The target is the HicB-like antitoxin of toxin-antitoxin system domain-containing protein.

Target sequence: MYFIGNIFLNILRSAMNSIKIVIEHHEDGYIGYPLGFVRGAIVGQGDTYVAALKDTESAIQFFIEHYGKDEFLEHLAGGNSTIDAYIAEAAIS

Starting binder sequence: SFEELKREGYELADRIRRSGFSDPRDIREYAKKMRALLELYRENRGDEELARAILHAVRDILRYV

Predicted complex (target, then binder):
Amino acid sequence: MYFIGNIFLNILRSAMNSIKIVIEHHEDGYIGYPLGFVRGAIVGQGDTYVAALKDTESAIQFFIEHYGKDEFLEHLAGGNSTIDAYIAEAAIS
Amino acid sequence: SFEELKREGYELADRIRRSGFSDPRDIREYAKKMRALLELYRENRGDEELARAILHAVRDILRYV
């Protein structure tokens, strides 16, 4: 897939210029999803950060290739349009 | 098989939907099952009817969640 899909990879990267991916680290692994995603139908997973990122990219690529960019963006915008996300700390005690 | 993977995909999607995406283990299993459906699609691209059925099922599961 990867080496056969060089043209697809370039198309996916172009389609994803405005898409941010969130990778969450959980106790026994990682999950990934596009930022702003309201219902988590497009998700990836892995035992490492990189594996989860690649799996998420693969899921997005497949979706866009077979169902179209417009439908993908509808999934992303189905709830709230999140532009960015930041991690910060606040003291609790 | 396709019918078994499809059923398992719906079961996992239903669990995720009911839990409000709160259980990372269920989300990981769902992602693995959806990946298995994509692999089945790739293995069966030459069978136009089956390939189309797999794509339809994947889309339905994605919309169900």

The complexes described here are computed models, and every binding outcome is a prediction drawn from them, not a measurement.

The first variant, with isoleucine in place of Leu62 in the binder's third helix, should bind the target more avidly than the starting design. Both side chains rest against target Ala41 and Phe63. With the partners unchanged, the gain may come from how the β-branched isomer fits this hydrophobic patch. This variant becomes the baseline, the design on which further mutations are made.

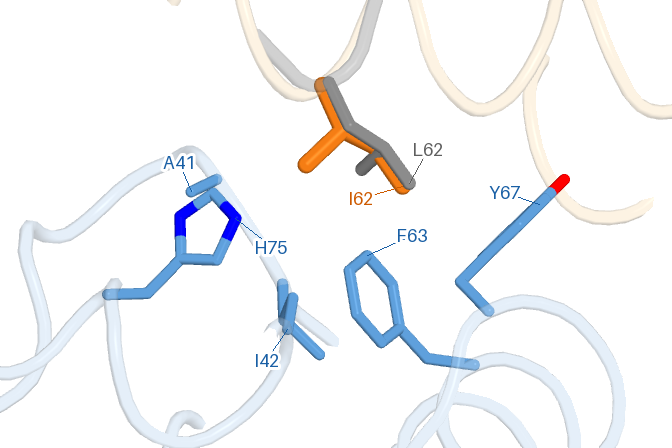
Isoleucine (orange) in place of binder Leu62 (gray), with target residues including Ala41, Ile42 and Phe63 in blue. Each close-up shows one of several predicted models, with close polar atoms joined by dashes; the text goes by what most predictions agree on, which may be fewer bonds.

Glutamine in place of Lys32, in the second helix, is predicted to weaken binding. Either residue lies against target Gln45, so the contacts do not explain the difference. Lysine stays.

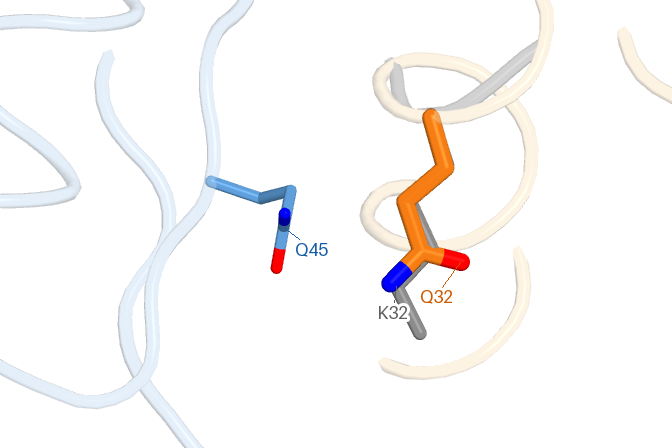
Glutamine in place of binder Lys32, beside target Gln45.

Phenylalanine in place of Ile27, also in the second helix, likely makes the binder looser than the baseline. Isoleucine touches Ile31 and Val43 of the target; the ring keeps Ile31 but exchanges Val43 for the loop residues Arg39 and Gly40. Giving up an aliphatic partner may be a poor trade, and isoleucine is retained.

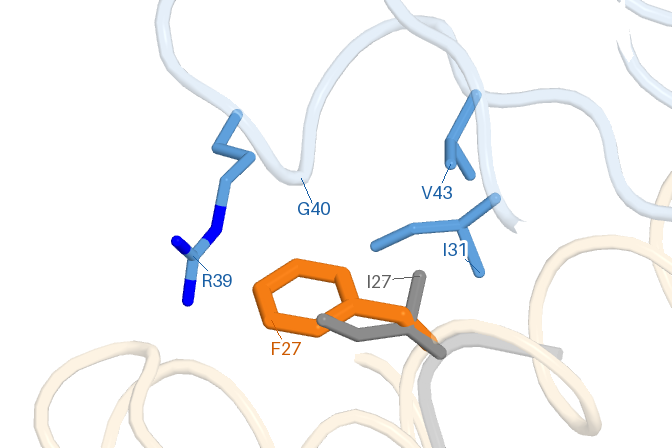
Phenylalanine in place of binder Ile27, with target Ile31, Arg39, Gly40 and Val43.

A variant with tyrosine in place of Arg63, in the third helix, is expected to associate about as readily as the baseline. Arginine forms a salt bridge with target Glu71, whereas tyrosine packs against both Glu71 and nearby His75 and hydrogen-bonds to each. These contacts plausibly make up for the lost charge pair, but the baseline keeps arginine.

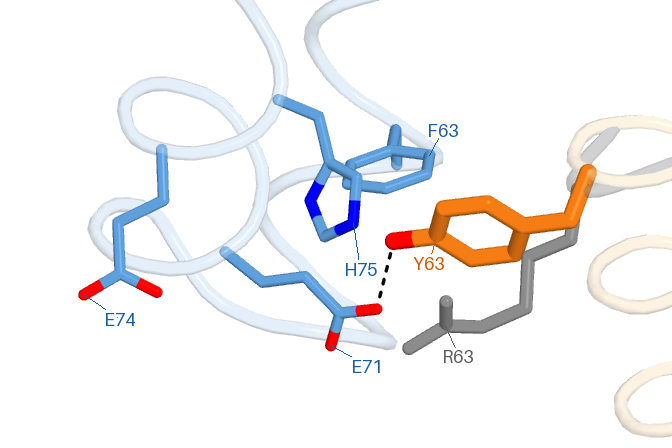
Tyrosine in place of binder Arg63, with target Phe63, Glu71, Glu74 and His75.

With arginine in place of Leu55, earlier in that helix, the binder should underperform the baseline. The backbone hydrogen bond to target Tyr67 survives, as does packing against His66, but contact with target Phe62 disappears. A charged side chain probably suits this aromatic surface less well than leucine, which remains.

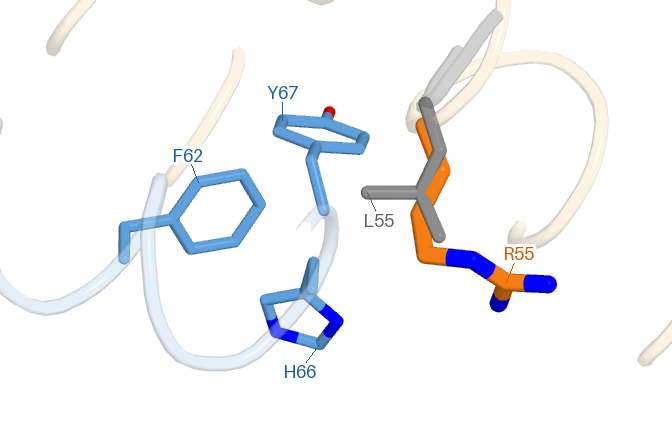
Arginine in place of binder Leu55, near target Phe62, His66 and Tyr67.

The mutant with threonine in place of Ala31, in the second helix, should bind far less avidly than the baseline. Alanine nestles against target Val43, Gly44 and Gln45. No reliable bound arrangement emerges for threonine, so its contacts are unknown, but a branched side chain may be too large for so close an approach. Alanine is kept.

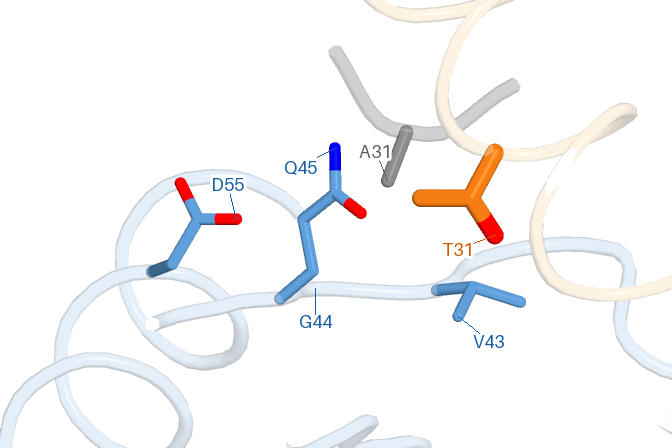
Threonine in place of binder Ala31, with target Val43, Gly44, Gln45 and Asp55.

Tyrosine in place of loop residue Phe21, together with lysine in place of Arg28 in the second helix, leaves predicted binding about equally good. Residue 21 shifts from target Gly40 to Val38 and gains a backbone hydrogen bond to Arg39, which binder Ile27 now also touches. Lysine preserves the salt bridge to target Asp47 and the contacts with Gln45, but loses arginine's hydrogen bonds to the backbone of Asp28 and Gly46 and its other packing. Gains and losses may cancel; neither mutation is carried forward.

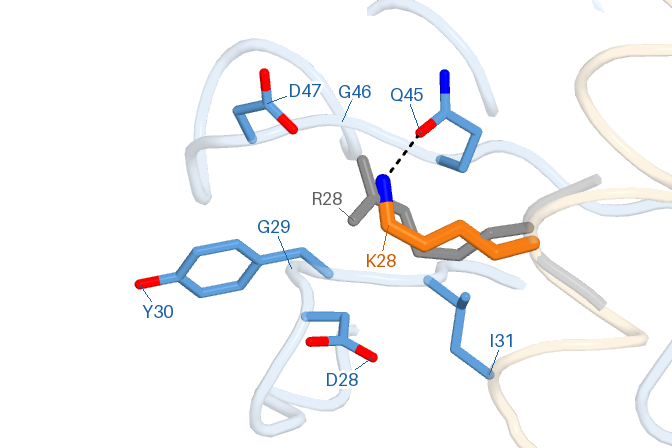
Lysine in place of binder Arg28, with target residues including Asp28, Gln45, Gly46 and Asp47.

Isoleucine in place of Val58, in the third helix, likely makes the binder tighter. Valine reaches only target Tyr67, while isoleucine also reaches Phe62. The extra carbon appears to fill space beside these rings, outweighing a lost contact between binder Val65 and target Ala41. Ile58 joins the baseline.

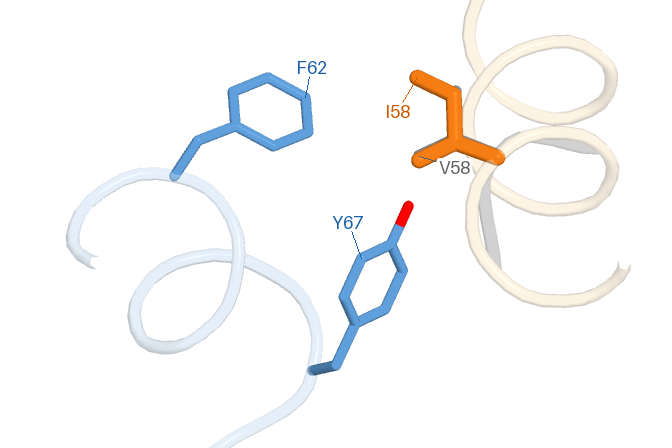
Isoleucine in place of binder Val58, beside target Phe62 and Tyr67.

A variant carrying glutamate in place of Arg63 is predicted to associate less readily than the baseline. The salt bridge with target Glu71 gives way to neighboring negative charges, whose repulsion probably outweighs a new hydrogen bond to target His75. Binder Phe21 also loses contact with target Val38. The mutation is set aside.

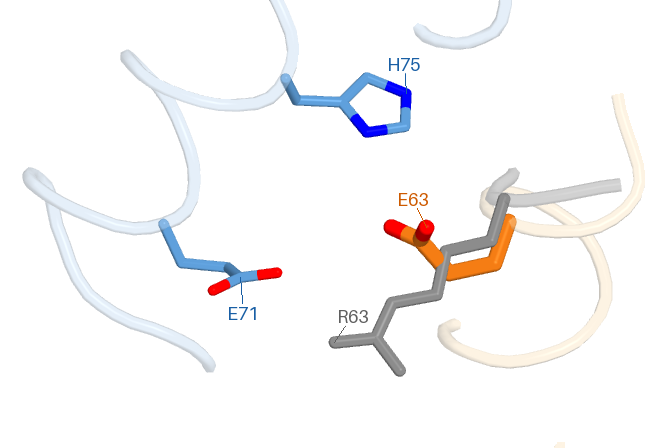
Glutamate in place of binder Arg63, with target Glu71 and His75.

With threonine in place of Tyr41, in the second helix, the binder is expected to fall short of the baseline. Tyrosine spans target Phe62 and His66, but the shorter threonine touches only Phe62. The reduced coverage may contribute, though it need not be the whole explanation. Tyrosine stays.

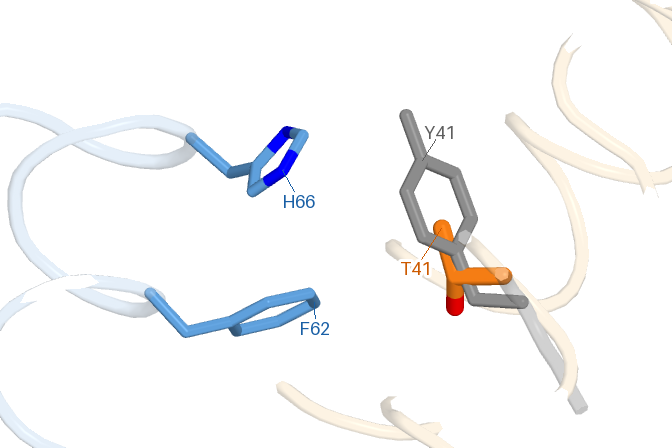
Threonine in place of binder Tyr41, near target Phe62 and His66.

The mutant with tryptophan in place of Arg28 should bind less avidly than the baseline. The indole lies against target Asp28, Gly29, Ile31 and Gln45, and binder Val65 regains target Ala41. However, arginine's hydrogen bonds and its salt bridge to target Asp47 all vanish. Since lysine keeps part of this network in a variant that holds level, polar contacts seem more valuable here than bulk. Arginine is retained.

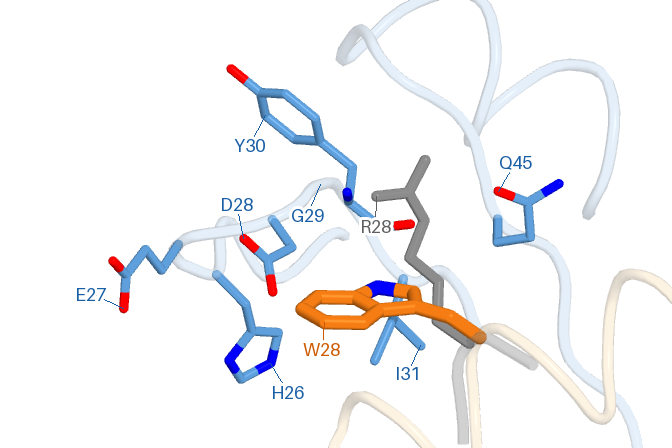
Tryptophan in place of binder Arg28, with target residues including Asp28, Gly29, Ile31 and Gln45.

Asparagine in place of Leu55, combined with histidine in place of Arg63, is predicted to leave a far weaker binder. Asparagine hydrogen-bonds to target Tyr67 but gives up leucine's packing against Phe62, His66 and Tyr67. Histidine loses the salt bridge to target Glu71 and finds no lasting partner. Binder Ile58 also parts from target Tyr67, although binder Arg59 gains a backbone hydrogen bond to it. Both hydrophobic and ionic losses may contribute, and neither mutation is kept.

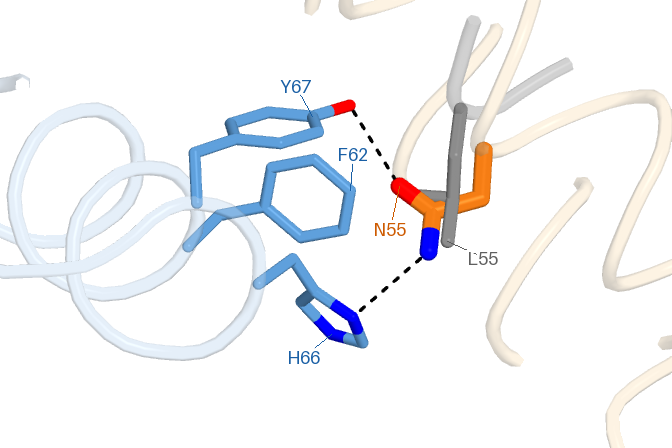
Asparagine in place of binder Leu55, with target Phe62, His66 and Tyr67.

Glycine in place of Phe21, together with arginine in place of Leu38 in the second helix, likely makes the binder tighter than the baseline. Arginine keeps leucine's contact with target Phe62, adds Ala59 and forms a salt bridge with Asp55, so both its aliphatic stem and its charged tip find partners. Glycine gives up target Val38 but preserves the backbone hydrogen bond to Arg39.

Elsewhere, binder Arg28 gains a salt bridge to target Asp28, binder Tyr30 hydrogen-bonds to the backbone of target Ala41, and binder Val65 touches that alanine. Binder Arg35 loses a hydrogen bond to target Ser58. The new charge pairs offer a plausible explanation, but neither mutation is tested alone. Both enter the baseline.

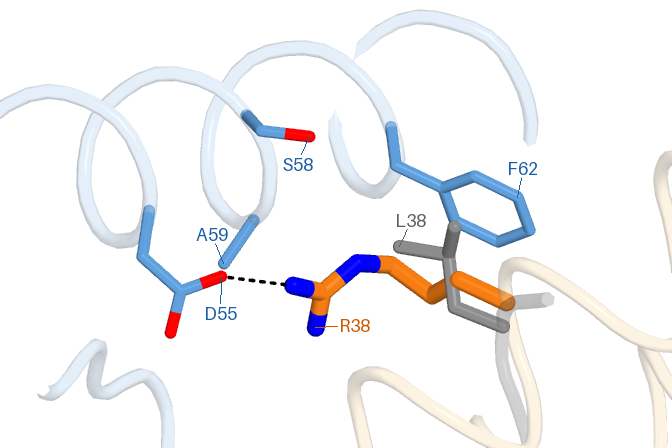
Arginine in place of binder Leu38, with target Asp55, Ser58, Ala59 and Phe62.

A variant with asparagine in place of Lys32 should associate about as readily as this new baseline. It maintains contact with target Gln45 and adds a hydrogen bond to it, without evident benefit. The contacts do not establish why this amide is tolerated when glutamine, on an earlier baseline, is not. Lysine remains.

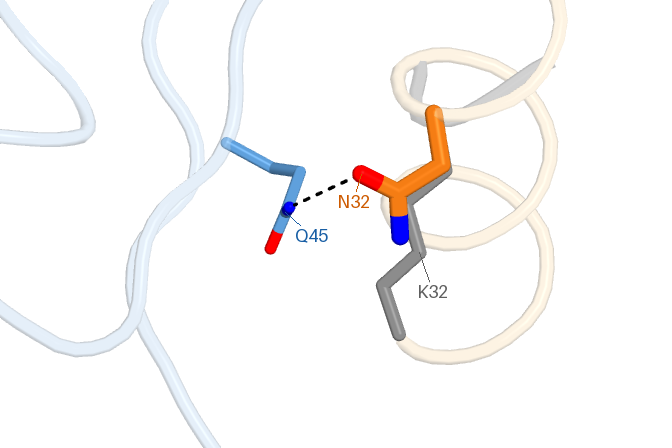
Asparagine in place of binder Lys32, beside target Gln45.

With leucine in place of Ile27, predicted binding tracks the baseline closely. Leucine loses target Arg39 but, unlike phenylalanine, holds both Ile31 and Val43, suggesting that this aliphatic pair matters more. Binder Arg28 loses its salt bridge to target Asp28, and binder Ile62 its contact with target Ile42, at little apparent cost. The baseline is unchanged.

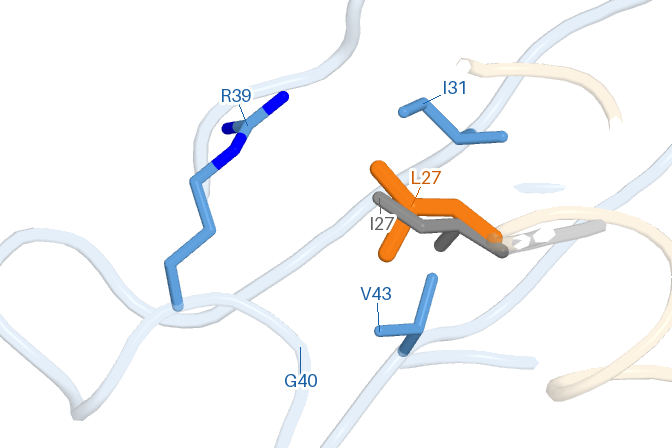
Leucine in place of binder Ile27, with target Ile31, Arg39, Gly40 and Val43.

The mutant with glutamate in place of Tyr41 should bind much as the baseline does. Like threonine, glutamate keeps target Phe62 and loses His66, so that loss alone cannot account for threonine's result. The baseline now has Arg38 one helical turn away, which might favor an acidic neighbor, but this is conjecture. Tyrosine is kept.

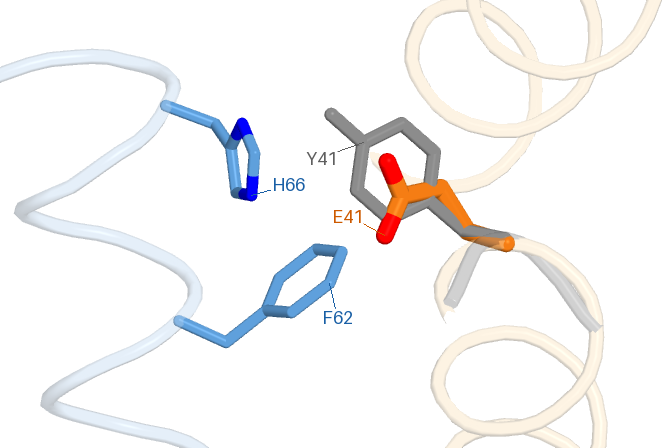
Glutamate in place of binder Tyr41, near target Phe62 and His66.

Tyrosine in place of Leu55, with proline in place of Arg59 in the same helix, is predicted to leave an equally good binder. Tyrosine loses target Phe62 but retains His66 and Tyr67 and adds a hydrogen bond to the His66 backbone. Proline stays against target Tyr67 without arginine's salt bridge to Glu71, while binder Ile62 gains target His75. The additions may offset the losses, despite proline's tendency to disturb helices. Neither mutation is adopted.

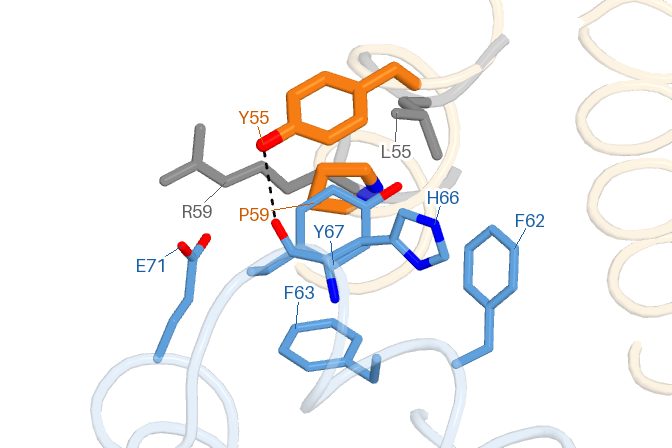
Tyrosine and proline in place of binder Leu55 and Arg59, with target Phe62, Phe63, His66, Tyr67 and Glu71.

The best design overall carries glycine in place of Phe21, arginine in place of Leu38, and isoleucine in place of both Val58 and Leu62. Its interface is modeled with confidence, and it is predicted to bind far better than the starting design.

Final binder sequence: SFEELKREGYELADRIRRSGGSDPRDIREYAKKMRALRELYRENRGDEELARAILHAIRDIIRYV

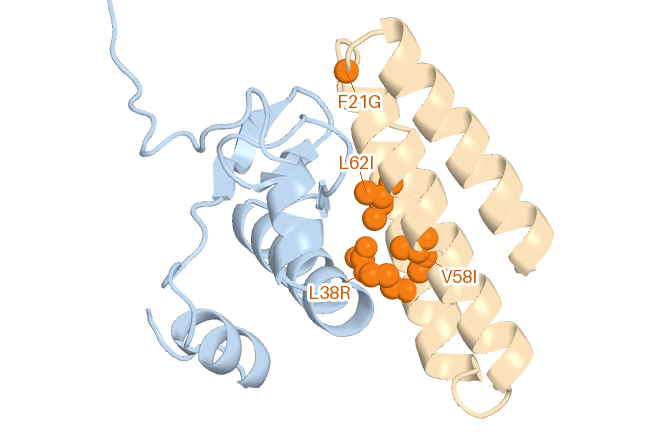
The whole final complex, with the target pale blue, the binder pale orange and the side chains that differ from the start as orange spheres.

Along the binder's second helix, the predictions favor a small residue, alanine, at position 31 against target Val43, Gly44 and Gln45, and isoleucine or leucine at 27 against target Ile31 and Val43. Position 28 calls for a positively charged hydrogen-bond donor facing target Gln45 and Asp47. Arginine at 38, tested only alongside glycine at 21, links target Asp55 with the surface around Phe62.

Along the third helix, they favor hydrophobic side chains against the target's aromatic residues: leucine at binder position 55 and isoleucine at 58 and 62. Position 63 does best with a partner for target Glu71, either arginine or tyrosine.

The changes predicted to cost most are threonine at binder position 31 and the pairing of asparagine at 55 with histidine at 63. The predictions also advise against phenylalanine at 27, tryptophan at 28, glutamine at 32, threonine at 41, arginine at 55 and a negative charge at 63.